Client: A binder has to cover greasy side chains while accommodating the charges and hydroxyls around them. That is the problem at this site on a CYTH domain-containing protein from Porphyromonas cangingivalis.

The target sequence is: MGVEIERKFLLRDEAILSQAERVLTIRQGYIKKSSSLGVRIRVSDDKGFITIKGAKAEGSIVRAEYEYEIPVQDALELLSISGENVISKKRHHIRHDGMLWEVDVFEGDNEGLVLAEVELPDETADVSIPEWIGEEVTGSPEYYNSYLALHPYTTWDEKK

My starting minibinder is: RKLSDEEIRLFPILRAFMEIYKEIEKNDDKDPEEKEVLKKIIKVLSDALAQYLKALIRRRRRRR

This is the structural model for those sequences.
């Protein structure tokens, strides 16, 4: 299917980060973005990826996404020519009640922002919300990585 | 007839090719630096497509 179904939240308690099973160093940039097509480049530790994202249905958490591994040197080259619109973050893998939570601690121009995401098996799936999770921001455009690349969190007038 | 997961993954790459190629043609040397970035993206997608197609062909040859 190639469909990504996820919910996004702010974090209430950062102490949970010490329980991460894995931490990935991520740099990513957006090369092409339109209403029907998004092209993202990502370097995750020593691996490179190119992701093609489709249109998101209005009012839905469903978005088509296809990711392909590419040589990391190609990904680094593409990121370097993307300029200042590169996001840096550390992604923490935290498991709770059988669900994998990805908690991103942003760095650089987005420092101070921490976002948690959980991928659902389908749109109707219930997920047990941990006590360390705060406000849900699923579907809020200001918390999209593509938005944060152009409008860094450190420049926001009202935060949190 | 139902497409395999591998066949379904071909369409996003092809769509990206077409949209980026159209942007290169519309550029018509107006922005040489952007044109070179778009050409690099095309190269990377082409290499990814080739690797994906090789994996698909090998899967069909598993019996060998």
């Amino acid at each position: 299917m190639g469909v990504e179904i996820e919910r996004k939240f702010l974090l209430r308690d950062e102490a949970i980060l010490s329980q991460a099973e894995r931490v990935l160093t991520i740099r990513q940039g957006y090369i092409k973005k339109s209403s029907s097509l998004g092209v993202r480049i990502r370097v995750s530790d020593d691996k490179g990826f190119i992701t093609i994202k489709g249109a998101k249905a209005e009012g839905s958490i469903v978005r088509a996404e296809y990711e392909y591994e590419i040589p990391v040197q190609d990904a680094l080259e593409l990121l370097s020519i993307s300029g200042e619109n590169v996001i840096s973050k550390k992604r923490h893998h935290i498991r709770h009640d059988g669900m994998l939570w990805e908690v991103d601690v942003f760095e650089g121009d987005n420092e101070g922002l921490v976002l948690a995401e959980v991928e659902l098996p389908d749109e109707t799936a219930d997920v047990s919300i941990p006590e360390w999770i705060g406000e849900e921001v699923t579907g809020s455009p200001e918390y999209y990585n593509s938005y944060l690349a152009l409008h860094p969190y450190t420049t926001w007038d009202e935060k949190k | 007839r139902k497409l395999s997961d591998e066949e379904i993954r071909l369409f996003p790459i092809l769509r990206a090719f077409m949209e980026i190629y159209k942007e290169i043609e519309k550029n018509d040397d107006k922005d040489p630096e952007e044109k070179e970035v778009l050409k690099k993206i095309i190269k990377v997608l082409s290499d990814a497509l080739a690797q994906y197609l090789k994996a698909l062909i090998r899967r069909r040859r598993r019996r060998r």

How do they meet?

Consultant: The structures and binding outcomes here all come from computed models, with nothing measured. On the binder's first helix, Arg9 and Ile13 meet target Tyr68, Pro12 meets Tyr66, Ala16 meets Ile52, and Glu23 pairs with Lys32. On its second, Val37, Val44 and Leu45 cover target isoleucines, while Lys40 forms salt bridges with target Asp74 and Glu77.

Client: What happens on changing binder glutamate 19 to glutamine and valine 44 to arginine?

Consultant: This mutant underperforms the starting design in silico. Originally, Glu19 grazes target Ser36 and Leu37, and Val44 rests against target Ile70 and Asp74. The mutant has no reliably modelled pose, and the two effects cannot be separated.

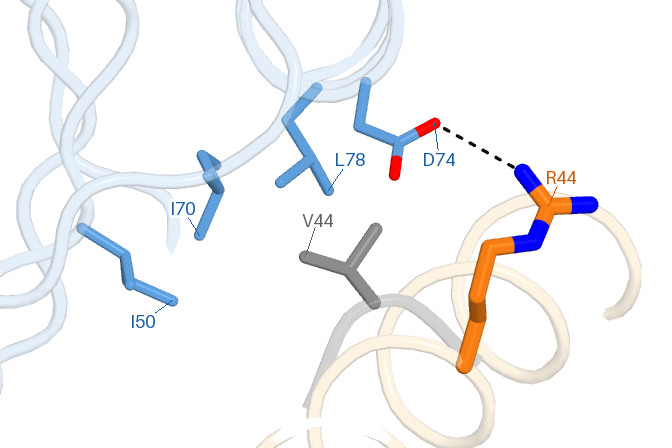
Valine 44 to arginine, with the old side chain gray, the new one orange, and target Ile50, Ile70, Asp74 and Leu78 blue. Here and below, any dashes link polar atoms that lie close in one sampled model; the text follows the consensus of the predictions, so the two can differ.

Client: And glutamate 19 to histidine alone?

Consultant: It is predicted to bind more weakly. Its placement is uncertain, and glutamate's faint contacts explain little, though losing the negative charge may matter.

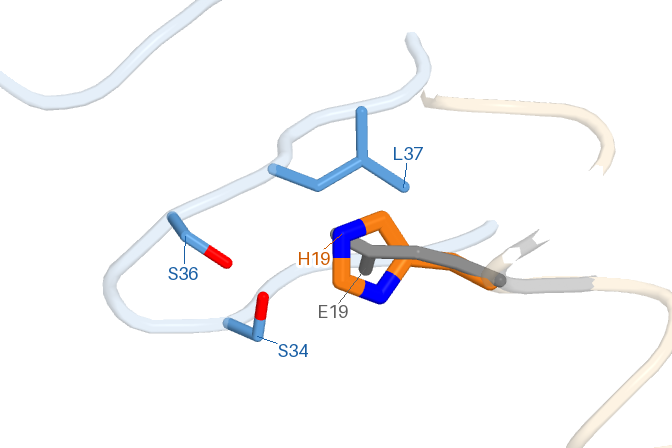
Glutamate 19 to histidine, overlaid on the earlier pose near target Ser34, Ser36 and Leu37.

Client: What about leucine 45 to tryptophan with alanine 48 to tyrosine?

Consultant: The pair underperforms in silico. Binder Leu45 lies against target Ile52, while Ala48 has no lasting contact. No dependable pose emerges for the mutant. Two large rings may crowd the second helix's face, but either could be responsible.

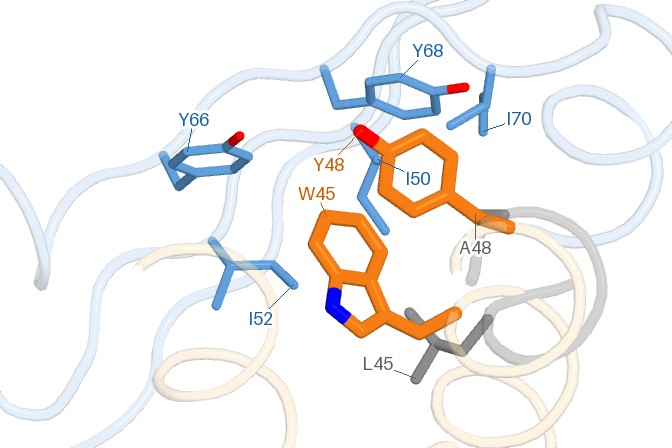
Leucine 45 to tryptophan and alanine 48 to tyrosine, with target Ile50, Ile52, Tyr66, Tyr68 and Ile70.

Client: Proline 12 to phenylalanine, together with leucine 45 to valine?

Consultant: Weaker binding is predicted. These substitutions alter the residues touching target Tyr66 and Ile52, one on each binder helix. With both changed and the new pose unresolved, neither can take the blame alone.

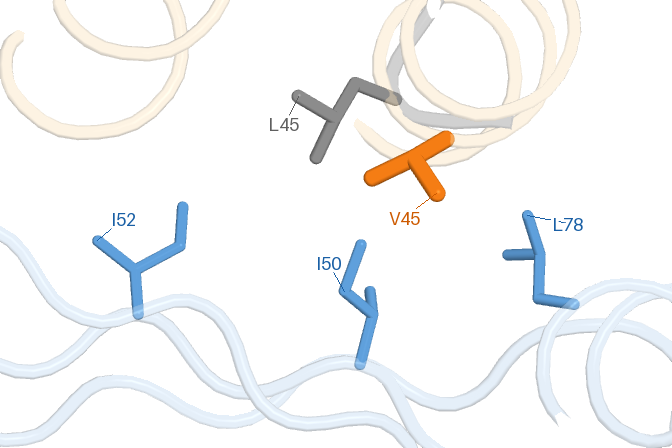
Leucine 45 to valine, overlaid on the earlier pose near target Ile50, Ile52 and Leu78.

Client: How does glutamate 19 to tyrosine fare?

Consultant: It underperforms in silico. Whether the ring reaches target Ser36 and Leu37 is unclear, since the binder cannot be placed reliably. Like histidine, tyrosine replaces an acid with a ring, which this edge position seems to disfavor.

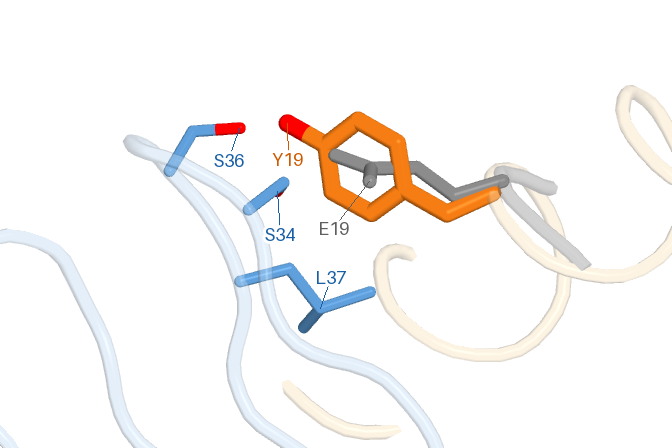
Glutamate 19 to tyrosine, overlaid on the earlier pose near target Ser34, Ser36 and Leu37.

Client: And valine 37 to leucine with valine 44 to arginine?

Consultant: This mutant is predicted to bind more weakly. Binder Val37 normally sits against target Ile31 and Ile81, and the new contacts are uncertain. Arg44 might seem a partner for target Asp74, but it would also put charge against target Ile70. That could explain both mutants containing it, though neither isolates it.

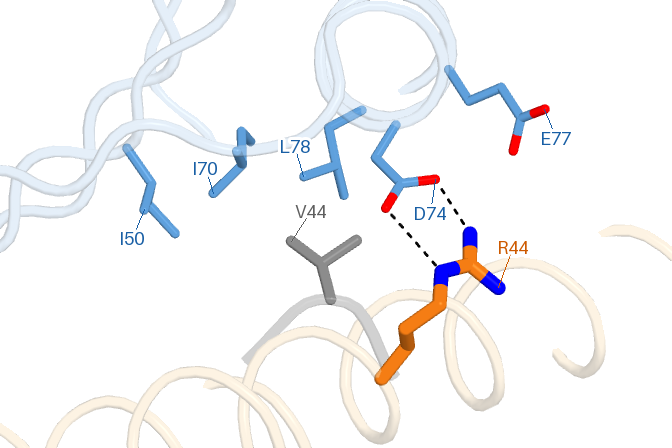
Valine 44 to arginine, with target Ile50, Ile70, Asp74, Glu77 and Leu78.

Client: What does glutamate 19 to aspartate do?

Consultant: It performs about the same in silico, so the starting design remains the current lead. The shorter acid gives up the glancing contact with target Ser36 and Leu37 at no evident cost. Charge or modest size therefore seems more important here than touch.

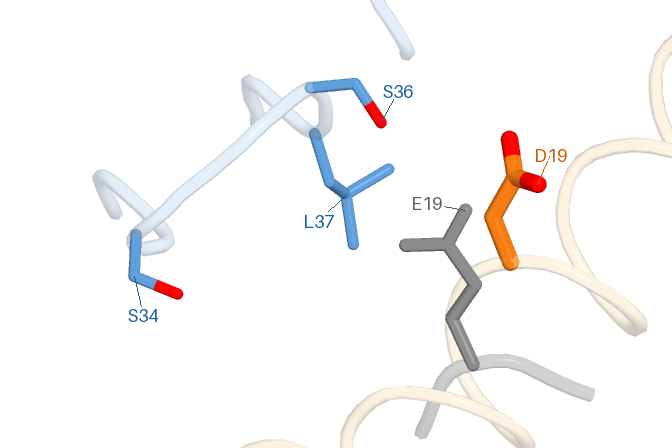
Glutamate 19 to aspartate, with target Ser34, Ser36 and Leu37.

Client: Valine 37 to glycine?

Consultant: Predicted binding weakens, and no convincing pose remains. Glycine removes the side chain covering target Ile31 and Ile81, and its flexibility may also loosen the second helix.

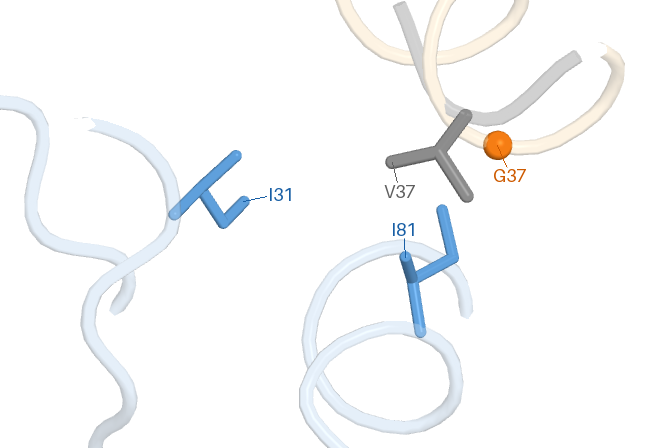
Valine 37 to glycine, with target Ile31 and Ile81.

Client: How about alanine 16 to glutamine?

Consultant: It outperforms the starting design in silico and becomes the current lead. Alanine touches target Ile52, whereas glutamine only brushes target Leu37, and the binder shifts. Binder Ile13 now reaches Ile52, while Leu10 meets target Tyr68 and Glu6 makes a backbone hydrogen bond to it. Binder Pro12 leaves target Tyr66. The benefit probably comes from this reseating more than from glutamine's own contact.

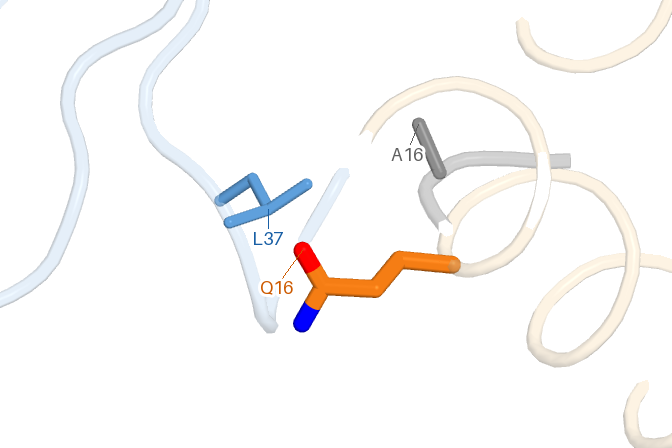
Alanine 16 to glutamine near target Leu37, with the old binder overlaid on the new pose.

Client: What about isoleucine 13 to leucine?

Consultant: It is predicted to bind far more weakly than the current lead. Ile13 nestles among target Ile52, Tyr66 and Tyr68, and leucine yields no trustworthy pose. The two are similarly greasy but branch differently, which suggests that shape matters at this spot.

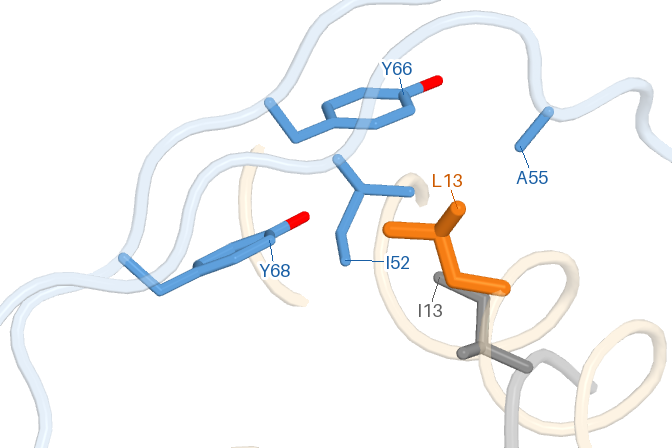
Isoleucine 13 to leucine, with target Ile52, Ala55, Tyr66 and Tyr68.

Client: Glutamine 16 to isoleucine, plus isoleucine 20 to leucine?

Consultant: Together they underperform by a wide margin in silico. In the current lead, Gln16 skims target Leu37 and Ile20 has no regular partner. The mutant's pose is unresolved. Removing glutamine may undo the reseating, but the second substitution could contribute.

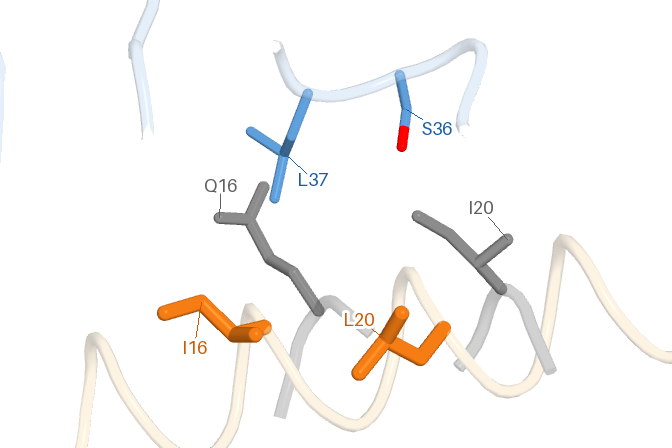
Glutamine 16 to isoleucine and isoleucine 20 to leucine, overlaid on the earlier pose near target Ser36 and Leu37.

Client: And isoleucine 20 to glutamate?

Consultant: This mutant is predicted to bind more tightly and becomes the current lead, keeping Gln16. Where isoleucine makes no stable contact, glutamate lies against target Ser35 and hydrogen-bonds to Ser35, Ser36 and the Ser36 backbone. Binder Gln16 also gains a hydrogen bond to Ser36. A carboxylate plausibly suits this loop because hydroxyls and backbone amides can both donate to it.

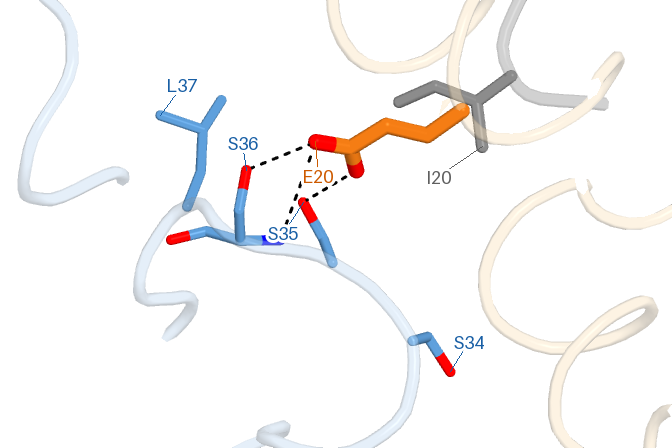
Isoleucine 20 to glutamate, with target Ser34, Ser35, Ser36 and Leu37.

Client: What of glutamine 51 to arginine with isoleucine 57 to proline?

Consultant: The pair outperforms the current lead in silico, and both are carried forward. On the second helix, Arg51 hydrogen-bonds to the backbone of target Glu69, where glutamine has no steady partner. Binder position 57, in a loop, makes no lasting contact either way. Arginine's reach is a tempting explanation, but proline could contribute by restricting the loop.

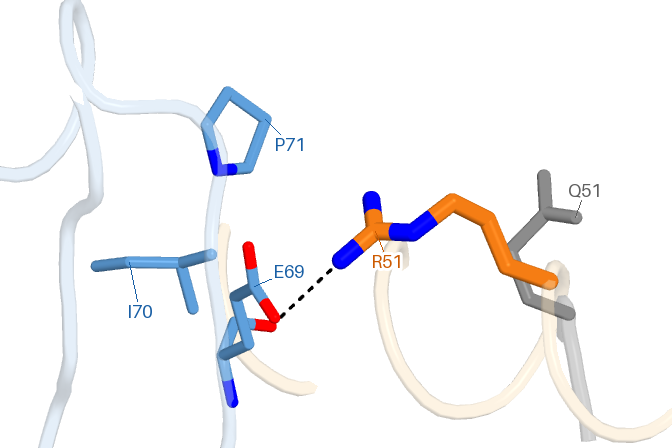
Glutamine 51 to arginine, with target Glu69, Ile70 and Pro71.

Client: Leucine 10 to methionine and glutamate 34 to isoleucine?

Consultant: That combination underperforms in silico. Met10 keeps the contact with target Tyr68. Ile34 keeps target Ser34 and adds Lys33, and binder Ile41 gains target Ile31. These added contacts do not explain the decline, although removing an acid near a lysine might carry a cost.

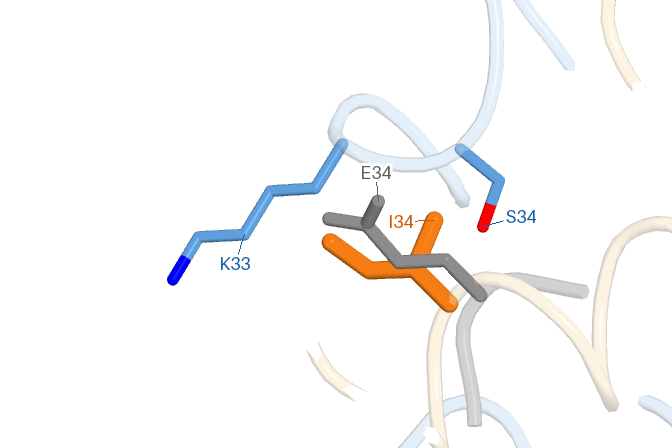
Glutamate 34 to isoleucine, with target Lys33 and Ser34.

Client: How about leucine 10 to threonine?

Consultant: Much weaker binding is predicted. Threonine still touches target Tyr68 and adds a hydrogen bond to it, but the binder moves. Although binder Leu45 gains Tyr68, Glu6 loses its backbone hydrogen bond there and its contact with target Tyr66. Binder Arg9 also loses its hydrogen bond to Tyr66. The new bond apparently cannot repay the disruption around it.

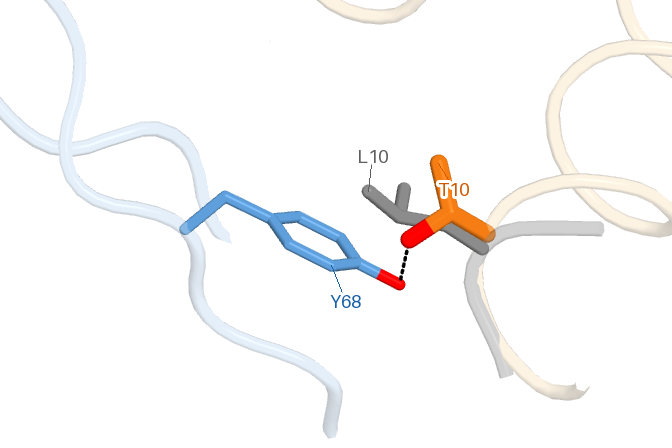
Leucine 10 to threonine, with target Tyr68.

Client: And leucine 45 to valine by itself?

Consultant: It underperforms heavily in silico. In the current lead, Leu45 rests on target Ile50, and the mutant cannot be placed with confidence. Valine may be too short to reach, and it is also less comfortable in a helix.

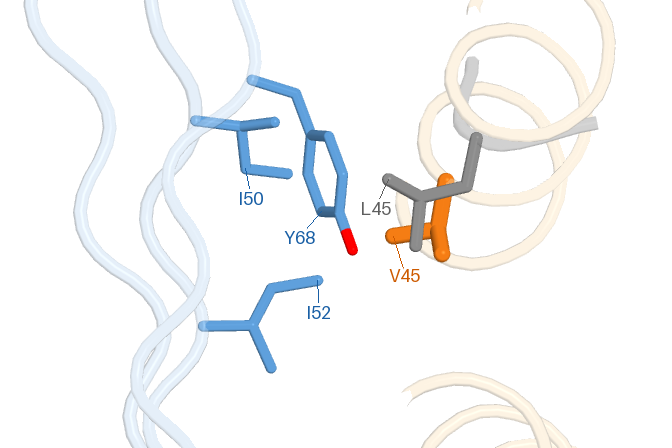
Leucine 45 to valine, with target Ile50, Ile52 and Tyr68.

Client: What does arginine 60 to leucine do?

Consultant: This mutant is predicted to bind far more weakly. Neither side chain at this loop position holds the target, yet contacts vanish elsewhere. Binder Arg9 and Arg51 lose their hydrogen bonds to target Tyr66 and the Glu69 backbone, and binder Tyr52 leaves target Tyr68. The effect appears indirect, and the contacts do not reveal its cause.

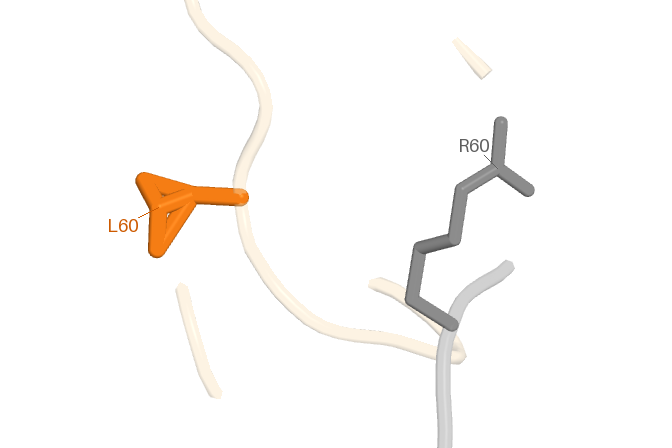
Arginine 60 to leucine, with the old binder overlaid on the new pose and no target residue close enough to draw.

Client: Which design comes out best overall?

Consultant: The one combining alanine 16 to glutamine, isoleucine 20 to glutamate, glutamine 51 to arginine and isoleucine 57 to proline. It is predicted to bind far more tightly than the start, with a confidently modelled interface.

Its sequence is: RKLSDEEIRLFPILRQFMEEYKEIEKNDDKDPEEKEVLKKIIKVLSDALARYLKALPRRRRRRR

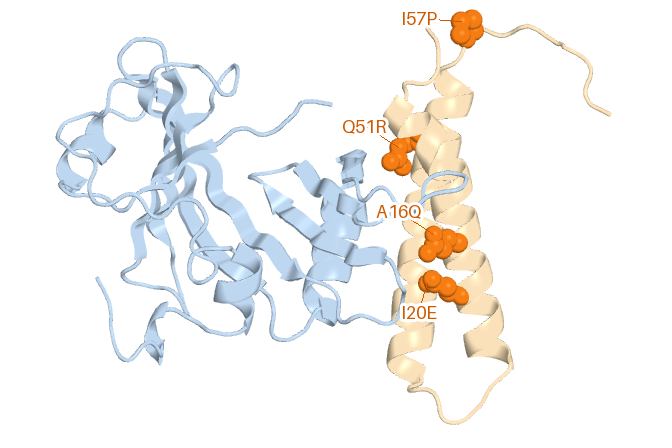
The final complex, with the target pale blue, the binder pale orange, and side chains that differ from the start as orange spheres.

Client: So what does this target want from a binder?

Consultant: The predictions favor a closely fitted hydrophobic center. Binder Ile13 and Phe17 cover target Ile52 and its surroundings, while Leu10 and Tyr52 meet target Tyr68. Binder Val37, Ile41, Val44 and Leu45 rest on target Ile81, Val39, Ile70 and Ile50, respectively.

Around that center, they favor matched polar groups: binder Gln16 and Glu20 for the target's serine loop, Lys40 for its Asp74 and Glu77, and Glu6 and Arg9 along its tyrosine-bearing strand. Binder Arg51 reaches the target backbone, though its benefit is seen only together with Pro57.

They also favor keeping an acid at binder position 19 and arginine at 60, despite little direct contact. They disfavor changing the branching at 13, shortening the side chains at 37 or 45, and putting threonine at 10. Arginine at 44 and large rings at 45 and 48 look unfavorable too, but that evidence comes only from paired substitutions.